# Antibody Fv design against a pyridoxamine 5'-phosphate oxidase family protein

The target was a pyridoxamine 5'-phosphate oxidase family protein from Betaproteobacteria.

Target sequence: MTTLLPDFADLADLAQQAVLCWLATVDNQGQPNVSPKEIFAFLNPQQLVIANIASPQSVRNLQAQPAVCVSLIDIFTQKGLKLYGQARYVPAQAAMSEPQYHEWLAPLTAMTGGAFPIHGIIVVTLTQSSPIVAPSYRLFPAQSQAEKVASAHRRYGVKPLD

Starting Fv, numbered sequentially along each chain: VH: EVQLVESGGGLVQPGGSLRLSCAASEFTISRSRMSWVRQAPGKGLEWVSVIYRLGKADYADSVKGRFTISRDSSKNTLYLQMNSLRAEDTAVYYCARREFDGPREYWGQGTLVTVSS VL: DIQMTQPPSPLFASVGDRVTITCRASQSIYSFLAWYQQKPGKAPKLLIYKASTLQSGVPSRFSGSGSETEFTLTISSLQPDDFATYYCQQLFSTSRTFGQGTKVEIK

In silico complex, binder last:
């Protein structure tokens, strides 16, 4: 089911909880590719920027087909979003011809602390979203989200640092 | 029922510091998105700060560099540390929480901060 | 920052009136706007989210419309409980700016 885009704060929260987004692209023959991306930021609810550090397949695919899906999920709640839109790749050498390049780059550089070269930026214009919700919320509605998360923590042998 | 209770307001001189607290019940403040919103006497609402579920924060330009939002999971309490206070910071300060995945918002009763010489 | 402008207060009305409150954004915020109601001595209450979606428990006489830079809160038939101050807030950017408020007072 496709819904309206979430507001900025919801996207900012989900970005932190998911840690990674998963960028789906397609080549000119219809072959899909899905790449995990750690260095990304929402500028507003309509724009997502993703650093290209080492993703040649995603870059090649975007030159042929701009349609993308970006998936984010909080693995402990098993809730997230699929974000649909169109993307283009802007290489770093195009910075002088792109007036917004520094605005796109700033949050990405902050995330790396300058530790990794950013070869360019994948700029995603988002149009719609679709929720990701584990079936357990429907099948076992009496179990709270907090209990589901606690069970996941025990299953995977982790606990919150806080 | 979710409840938020602010405290720590009071009279302070310009240039001074104050720490506001917001105690939460019926939910765990760690990993919750929380906000501070203020309202000068007889004036409108002004967003001040947000702390996201994993601890990143954003601030209004008018308070950036002077205010710090934080929380303490052991006390289930949200804080607003206010430094270098100015007369224009005089307001009732509300803490607020919006449920993830839902439209509900919860607000505290507010605590008054007066900055006056 | 994105500036949010509301008409001057107060707006005088009688029970049963159709009341319209406008809000203008200094730039497009698409539909990322909320409406709040506040009564004296009370915390604000969320009425409408993303321009037109009613908060659970809000009476159906409240509605929101608009997009881009122009937004409207409408009360189809004003009730005694509706005399309050109404704020818009943009949800598009980090700053989350409120309008200055529009007070609805009894005529």
């Amino acid at each position: 089911m496709t819904t309206l885009l979430p507001d900025f704060a919801d996207l900012a929260d989900l970005a932190q909880q998911a840690v990674l987004c998963w960028l789906a692209t397609v080549d000119n023959q219809g072959q899909p590719n899905v790449s995990p991306k750690e260095i990304f930021a929402f500028l507003n609810p309509q724009q997502l920027v993703i650093a290209n550090i080492a993703s040649p397949q995603s870059v090649r695919n975007l030159q042929a087909q701009p349609a993308v899906c970006v998936s984010l999920i909080d693995i402990f709640t098993q809730k997230g979003l699929k974000l649909y839109g169109q993307a283009r790749y802007v290489p770093a050498q195009a910075a002088m011809s792109e007036p917004q390049y520094h605005e796109w780059l700033a949050p990405l550089t902050a995330m790396t602390g300058g530790a990794f070269p950013i070869h360019g930026i994948i700029v995603v214009t988002l149009t719609q979203s679709s929720p990701i919700v584990a079936p357990s919320y429907r099948l076992f509605p009496a179990q709270s989200q907090a209990e589901k998360v606690a069970s996941a923590h025990r299953r995977y042998g982790v606990k919150p640092l806080d | 029922e979710v409840q938020l209770v602010e405290s720590g307001g009071g009279l302070v001189q310009p240039g001074g510091s104050l720490r506001l607290s917001c105690a939460a019940s019926e939910f765990t403040i760690s990993r919750s998105r929380m906000s501070w919103v203020r309202q000068a006497p007889g004036k409108g609402l002004e967003w001040v700060s947000v702390i996201y579920r994993l601890g990143k924060a954003d601030y209004a330009d008018s308070v950036k560099g002077r205010f710090t939002i934080s929380r303490d999971s052991s006390k289930n309490t949200l804080y607003l540390q206010m430094n270098s206070l100015r007369a224009e910071d005089t307001a009732v300060y509300y803490c607020a929480r919006r449920e993830f995945d839902g439209p509900r918002e919860y607000w505290g009763q507010g605590t008054l901060v007066t900055v006056s010489s | 920052d994105i500036q949010m402008t509301q008409p001057p207060s107060p707006l005088f009305a009688s029970v049963g009136d159709r009341v319209t409150i406008t809000c203008r954004a200094s730039q497009s915020i698409y539909s990322f706007l909320a409406w709040y109601q506040q009564k004296p001595g009370k915390a604000p209450k969320l009425l409408i989210y993303k321009a037109s979606t009613l908060q659970s428990g809000v009476p159906s006489r409240f509605s929101g419309s608009g997009s881009e830079t122009e937004f409207t809160l409408t009360i189809s038939s004003l009730q005694p409980d509706d005399f309050a101050t109404y704020y818009c807030q943009q949800l598009f950017s980090t700053s989350r700016t409120f309008g200055q408020g529009t007070k609805v007072e009894i005529k």

All structures and effects described here were predicted by computation and judged at the modelled interface; none was measured.

## The heavy-chain CDR-H2 loop

Heavy-chain D58M was predicted to be severely damaging, and the starting design remained the parent. The aspartate had only grazed target F8, yet with methionine the Fv could not be placed on the target with confidence. So faint a contact does not explain the loss, though the aspartate may have helped to organize its own loop.

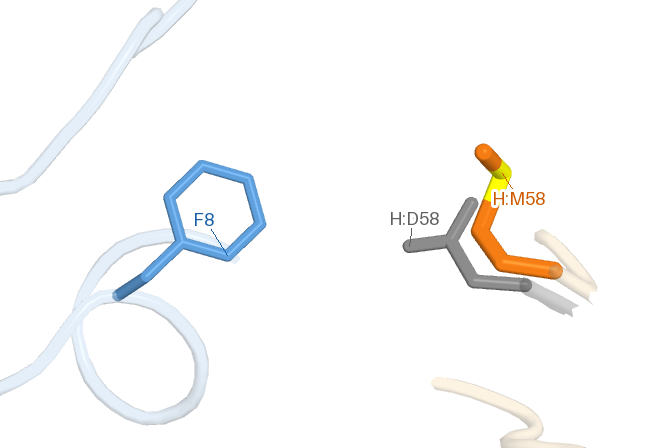
Heavy-chain D58M near target F8, with the variant laid onto the parent's pose, the old side chain in gray, the new one in orange and target residues in blue. The close-ups each come from a single predicted structure, whose polar contacts are dashed; the discussion ignores those that don't recur across predictions.

With heavy-chain Y52M, the modelled interface deteriorated sharply. The tyrosine had rested against target A9, A12 and D13, along one face of a helix, whereas the methionine candidate had no reliable binding pose. Small alanines leave room for a broad, rigid ring to lie close to a helix, and a flexible methionine probably could not cover that surface in the same way.

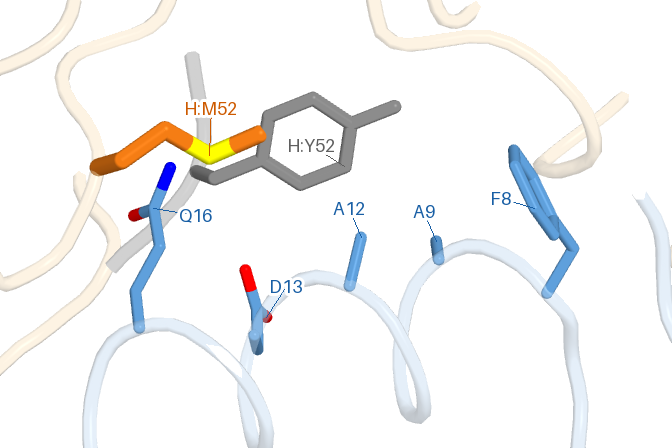
Heavy-chain Y52M with target F8, A9, A12, D13 and Q16.

Heavy-chain L54W was predicted to bind far worse than the parent and was discarded. The leucine had lain against target Q16 and Q17, farther along the same helix, but tryptophan left the placement of the Fv uncertain. Its large, rigid ring system may have been too bulky to fit beside the glutamines.

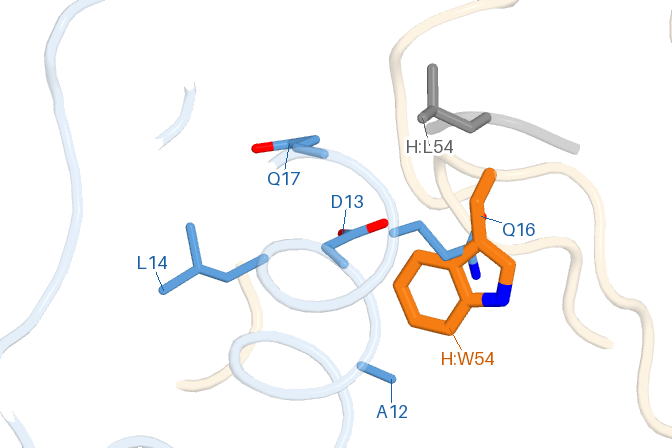
Heavy-chain L54W, laid onto the parent's pose, with target A12, D13, L14, Q16 and Q17.

## CDR-H3 and target D7

Predicted binding was essentially unchanged by heavy-chain R98K, so the parent stayed. The arginine had formed a salt bridge with target D7, while the shorter lysine only brushed D7 and D10. Heavy-chain F100 meanwhile gained packing against target Q145. Either the salt bridge contributed little or the new packing made up for it.

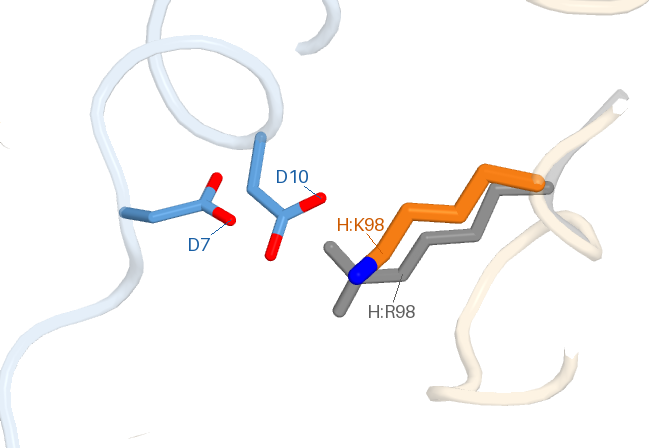
Heavy-chain R98K with target D7 and D10.

## The light chain and the target's loops

Light-chain Y30A, in CDR-L1, was predicted to improve binding, and this candidate became the parent. The tyrosine had leaned on target Q46, which the alanine scarcely reached. Since no new contact appeared, the contacts alone do not account for the gain. One possibility is that the large ring had crowded this target loop, and that removing it let the light chain settle more comfortably.

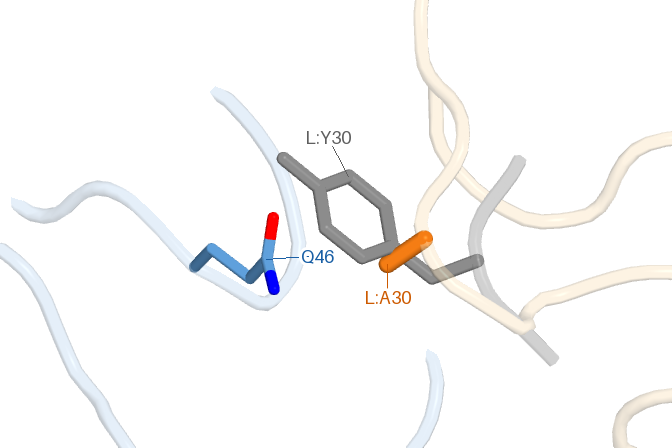
Light-chain Y30A beside target Q46.

Light-chain F92Y, in CDR-L3, was predicted to be tolerated but offered no advantage over the new parent. Tyrosine kept the phenylalanine's packing on target N44, P45 and Q46 and added hydrogen bonds to N44 and Q46. Neighbouring light-chain L91 also regained contacts it had made in the starting design: packing on target D7 and a backbone hydrogen bond with F8. Polar groups give up bonds to water when they pair, which may be why the added hydrogen bonds brought no net benefit.

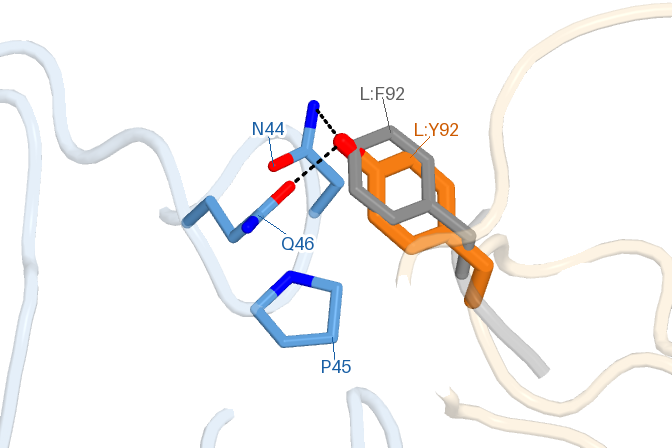
Light-chain F92Y with target N44, P45 and Q46.

The modelled interface was no better or worse with light-chain F32Y, and the mutation was not kept. This CDR-L1 phenylalanine had covered target L5, P6, D7 and P45. Tyrosine exchanged the P6 contact for one with L4 and formed a hydrogen bond to the L5 backbone. Light-chain S31 and K50 also came to touch target L4, while heavy-chain R98 lost its salt bridge with D7. These shifts apparently balanced out, leaving either ring acceptable.

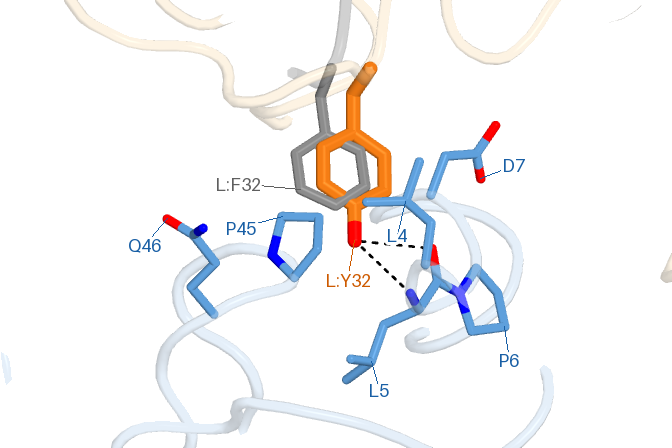
Light-chain F32Y among target L4, L5, P6, D7, P45 and Q46.

## CDR-H2 along the target helix

Heavy-chain R53K left predicted binding about where it was, and arginine was retained. Both residues packed against target D13 and hydrogen-bonded to it through their own backbone. A main-chain bond can survive a change of side chain, and lysine also preserved the length and positive charge reasonably well, which probably explains the even result.

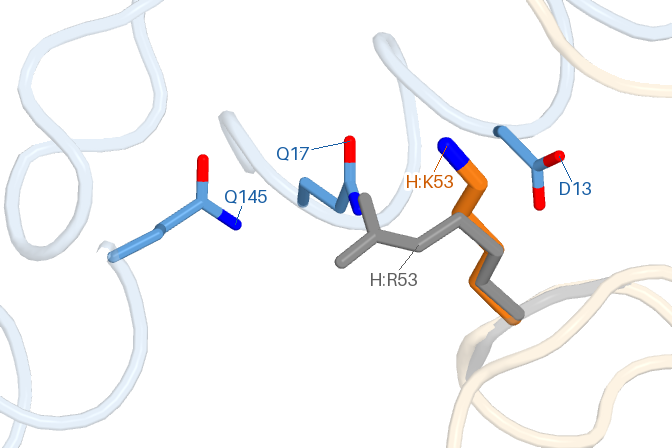
Heavy-chain R53K with target D13, Q17 and Q145.

Heavy-chain L54K was predicted to be advantageous and joined light-chain Y30A in the parent. Leucine had contacted both target Q16 and Q17, whereas lysine packed only on Q16 in this model. The added contacts came from its neighbours: heavy-chain Y52 reached target Q16, and heavy-chain R53 packed on Q17 and formed a salt bridge with D13. Together with the tryptophan result, this suggested that a slender, flexible side chain with a polar tip suited the glutamines and let the loop sit more closely on the helix.

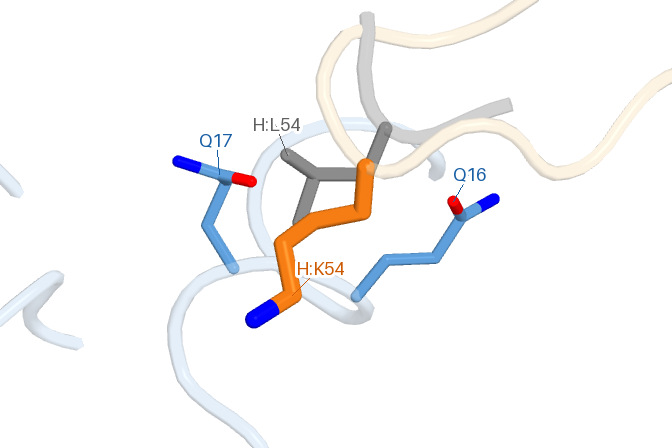
Heavy-chain L54K beside target Q16 and Q17.

## CDR-L3 at target N44 to Q46

Tried again on this parent, light-chain F92Y once more made no real difference to predicted binding. Both rings packed on target N44 and P45, and tyrosine again added hydrogen bonds to N44 and Q46. Light-chain F32 also picked up a contact with target Q46. The same outcome in two backgrounds suggested that the hydroxyl was dispensable, and phenylalanine stayed.

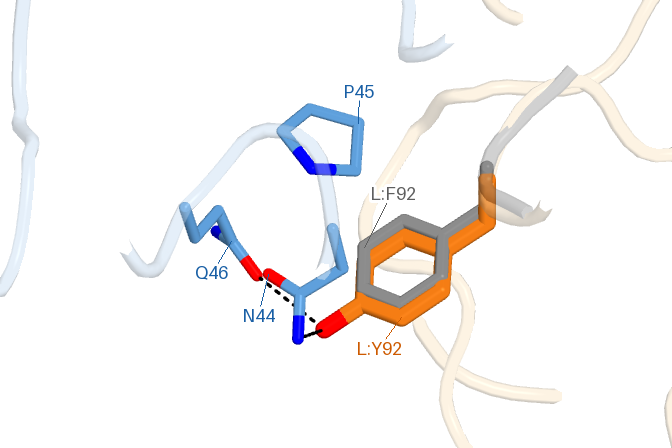
Light-chain F92Y in the parent carrying heavy-chain K54, with target N44, P45 and Q46.

## The alanine face of the helix

Heavy-chain Y52L was predicted to impair binding severely and was dropped. In this parent the tyrosine spanned target A9, A12, D13 and Q16; with leucine, no dependable pose emerged. Branched leucine thus fared as poorly as unbranched methionine, implying that hydrophobicity alone was insufficient. The flat ring was probably what mattered, although neither mutation separated its role from that of the hydroxyl.

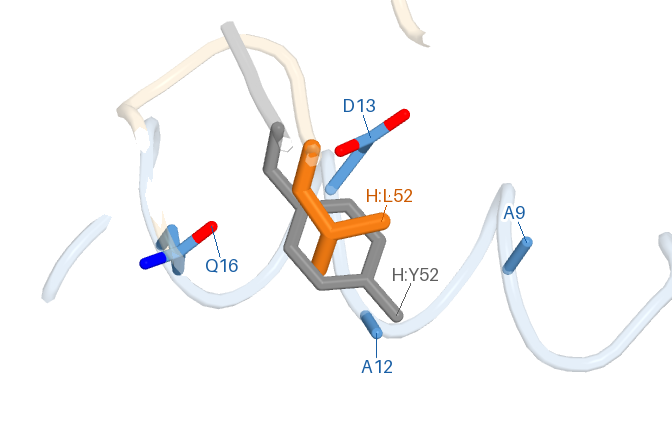
Heavy-chain Y52L with target A9, A12, D13 and Q16.

## CDR-L3 at target D7 and F8

Predicted binding was reduced by light-chain L91F, so leucine was kept. Phenylalanine still packed on target D7, but the backbone-to-backbone hydrogen bond with F8 disappeared. Across the interface, heavy-chain R53 lost its salt bridge with target D13 and its packing on Q17. The larger ring may have pushed CDR-L3 away from the target backbone and shifted the Fv enough to disturb the heavy chain too.

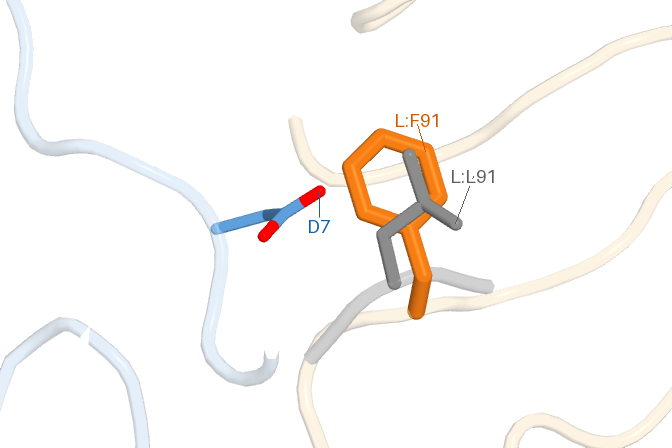
Light-chain L91F against target D7.

Light-chain S93G had a neutral effect on predicted binding and was not carried forward. Serine and glycine each made only glancing contact with target F8, although adjacent light-chain T94 gained packing on that residue. The serine side chain seemed to contribute little.

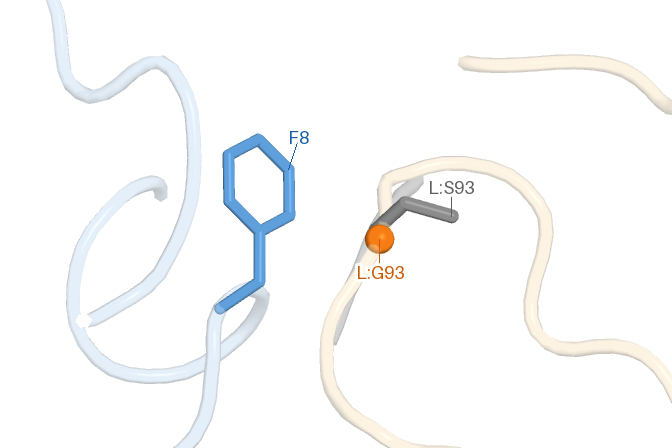
Light-chain S93G near target F8.

## The periphery of the interface

The modelled interface improved with heavy-chain P103K, which was added to the parent alongside heavy-chain L54K and light-chain Y30A. Neither proline nor lysine at this CDR-H3 position held a consistent contact with the target, so the contacts give no explanation. Removing proline's backbone constraint may have let the loop take a better shape. The added positive charge might also have complemented the target's acidic N-terminal region from a distance.

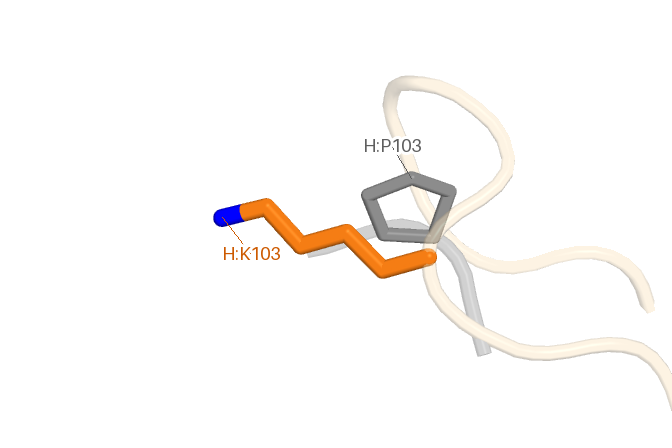
Heavy-chain P103K, with no target residue near enough to be drawn.

Light-chain R96G was predicted to be tolerated, without displacing the parent. The CDR-L3 arginine had just skimmed target A9, and glycine made no lasting contact. Heavy-chain F100 gained packing on target L81, while heavy-chain R33 lost its packing on D10 and light-chain K50 lost its packing on P6. Removing this large side chain appeared to redistribute contacts at no overall cost.

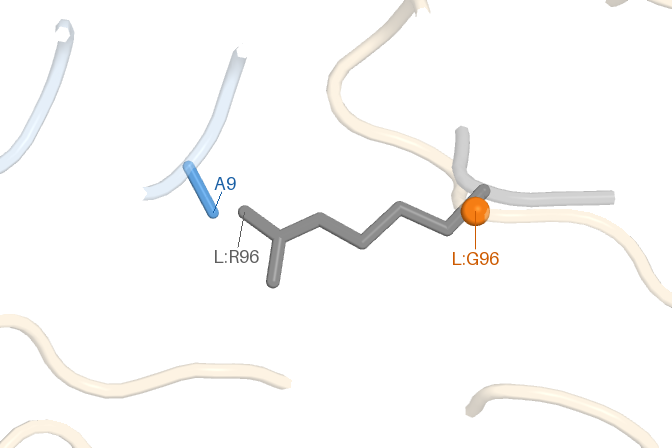
Light-chain R96G near target A9.

The candidate carrying heavy-chain R31N, in CDR-H1, was predicted to bind about as well as the parent, which was retained. Neither side chain engaged the target consistently. As with light-chain R96G, a positive charge was removed without penalty, which argued against overall charge as a simple explanation for the beneficial lysines.

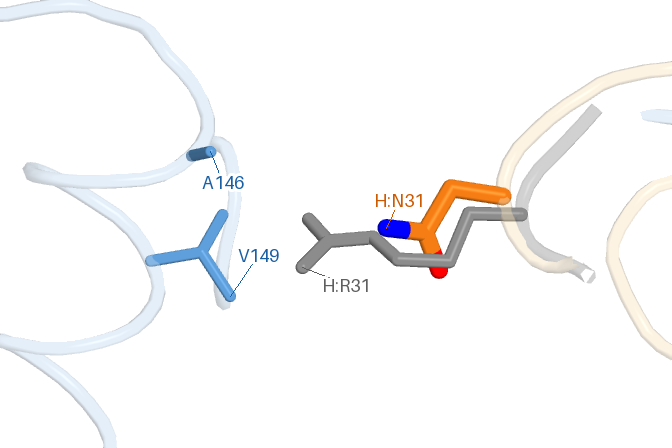
Heavy-chain R31N with target A146 and V149.

## What the predictions favored

The best design combined heavy-chain L54K/P103K with light-chain Y30A. It had a confidently modelled interface and was predicted to bind far better than the starting Fv.

Best design: VH: EVQLVESGGGLVQPGGSLRLSCAASEFTISRSRMSWVRQAPGKGLEWVSVIYRKGKADYADSVKGRFTISRDSSKNTLYLQMNSLRAEDTAVYYCARREFDGKREYWGQGTLVTVSS VL: DIQMTQPPSPLFASVGDRVTITCRASQSIASFLAWYQQKPGKAPKLLIYKASTLQSGVPSRFSGSGSETEFTLTISSLQPDDFATYYCQQLFSTSRTFGQGTKVEIK

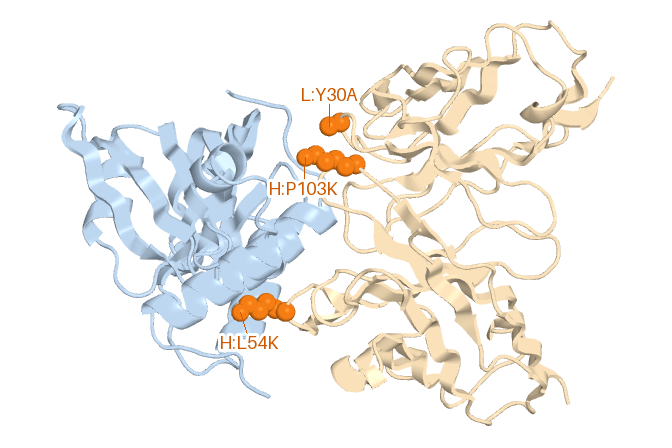
The complete complex, with the target in pale blue, the Fv in pale orange and the side chains that differ from the start as orange spheres.

In this model, the heavy chain held the target helix from A9 to Q17. Heavy-chain R33 formed salt bridges with target D10 and D13 and a hydrogen bond to the A9 backbone, while heavy-chain R53 also paired with D13. Heavy-chain Y52 lay across the alanine face, and heavy-chain K54 and K56 met target Q16, with K54 also reaching Q17. In CDR-H3, F100 packed on target P6 and D10. Heavy-chain D101 made a backbone hydrogen bond to target D10 but brought a like charge close to it, an untested possible weakness.

The light chain held the target's N-terminal segment and the stretch from N44 to Q46. Light-chain F32 and F92 supplied aromatic packing, and light-chain L91 lay on target D7 while bonding to the F8 backbone. Light-chain Y49 and K50 made hydrogen bonds to target D7 and the L5 backbone, respectively.

For this target, the predictions favored basic side chains facing D10 and D13, although heavy-chain R33 itself was never varied. At heavy-chain positions they favored tyrosine at 52, arginine or lysine at 53, aspartate over methionine at 58, and lysine at 54 and 103. At light-chain positions they favored a small residue at 30, leucine at 91, and either phenylalanine or tyrosine at 32 and 92. They disfavored aliphatic replacements for heavy-chain Y52 and bulky rings at heavy-chain 54 or light-chain 91. Extra hydrogen bonds from added tyrosine hydroxyls brought no predicted gain, so contact with the target was an incomplete guide to which side chains were worth having.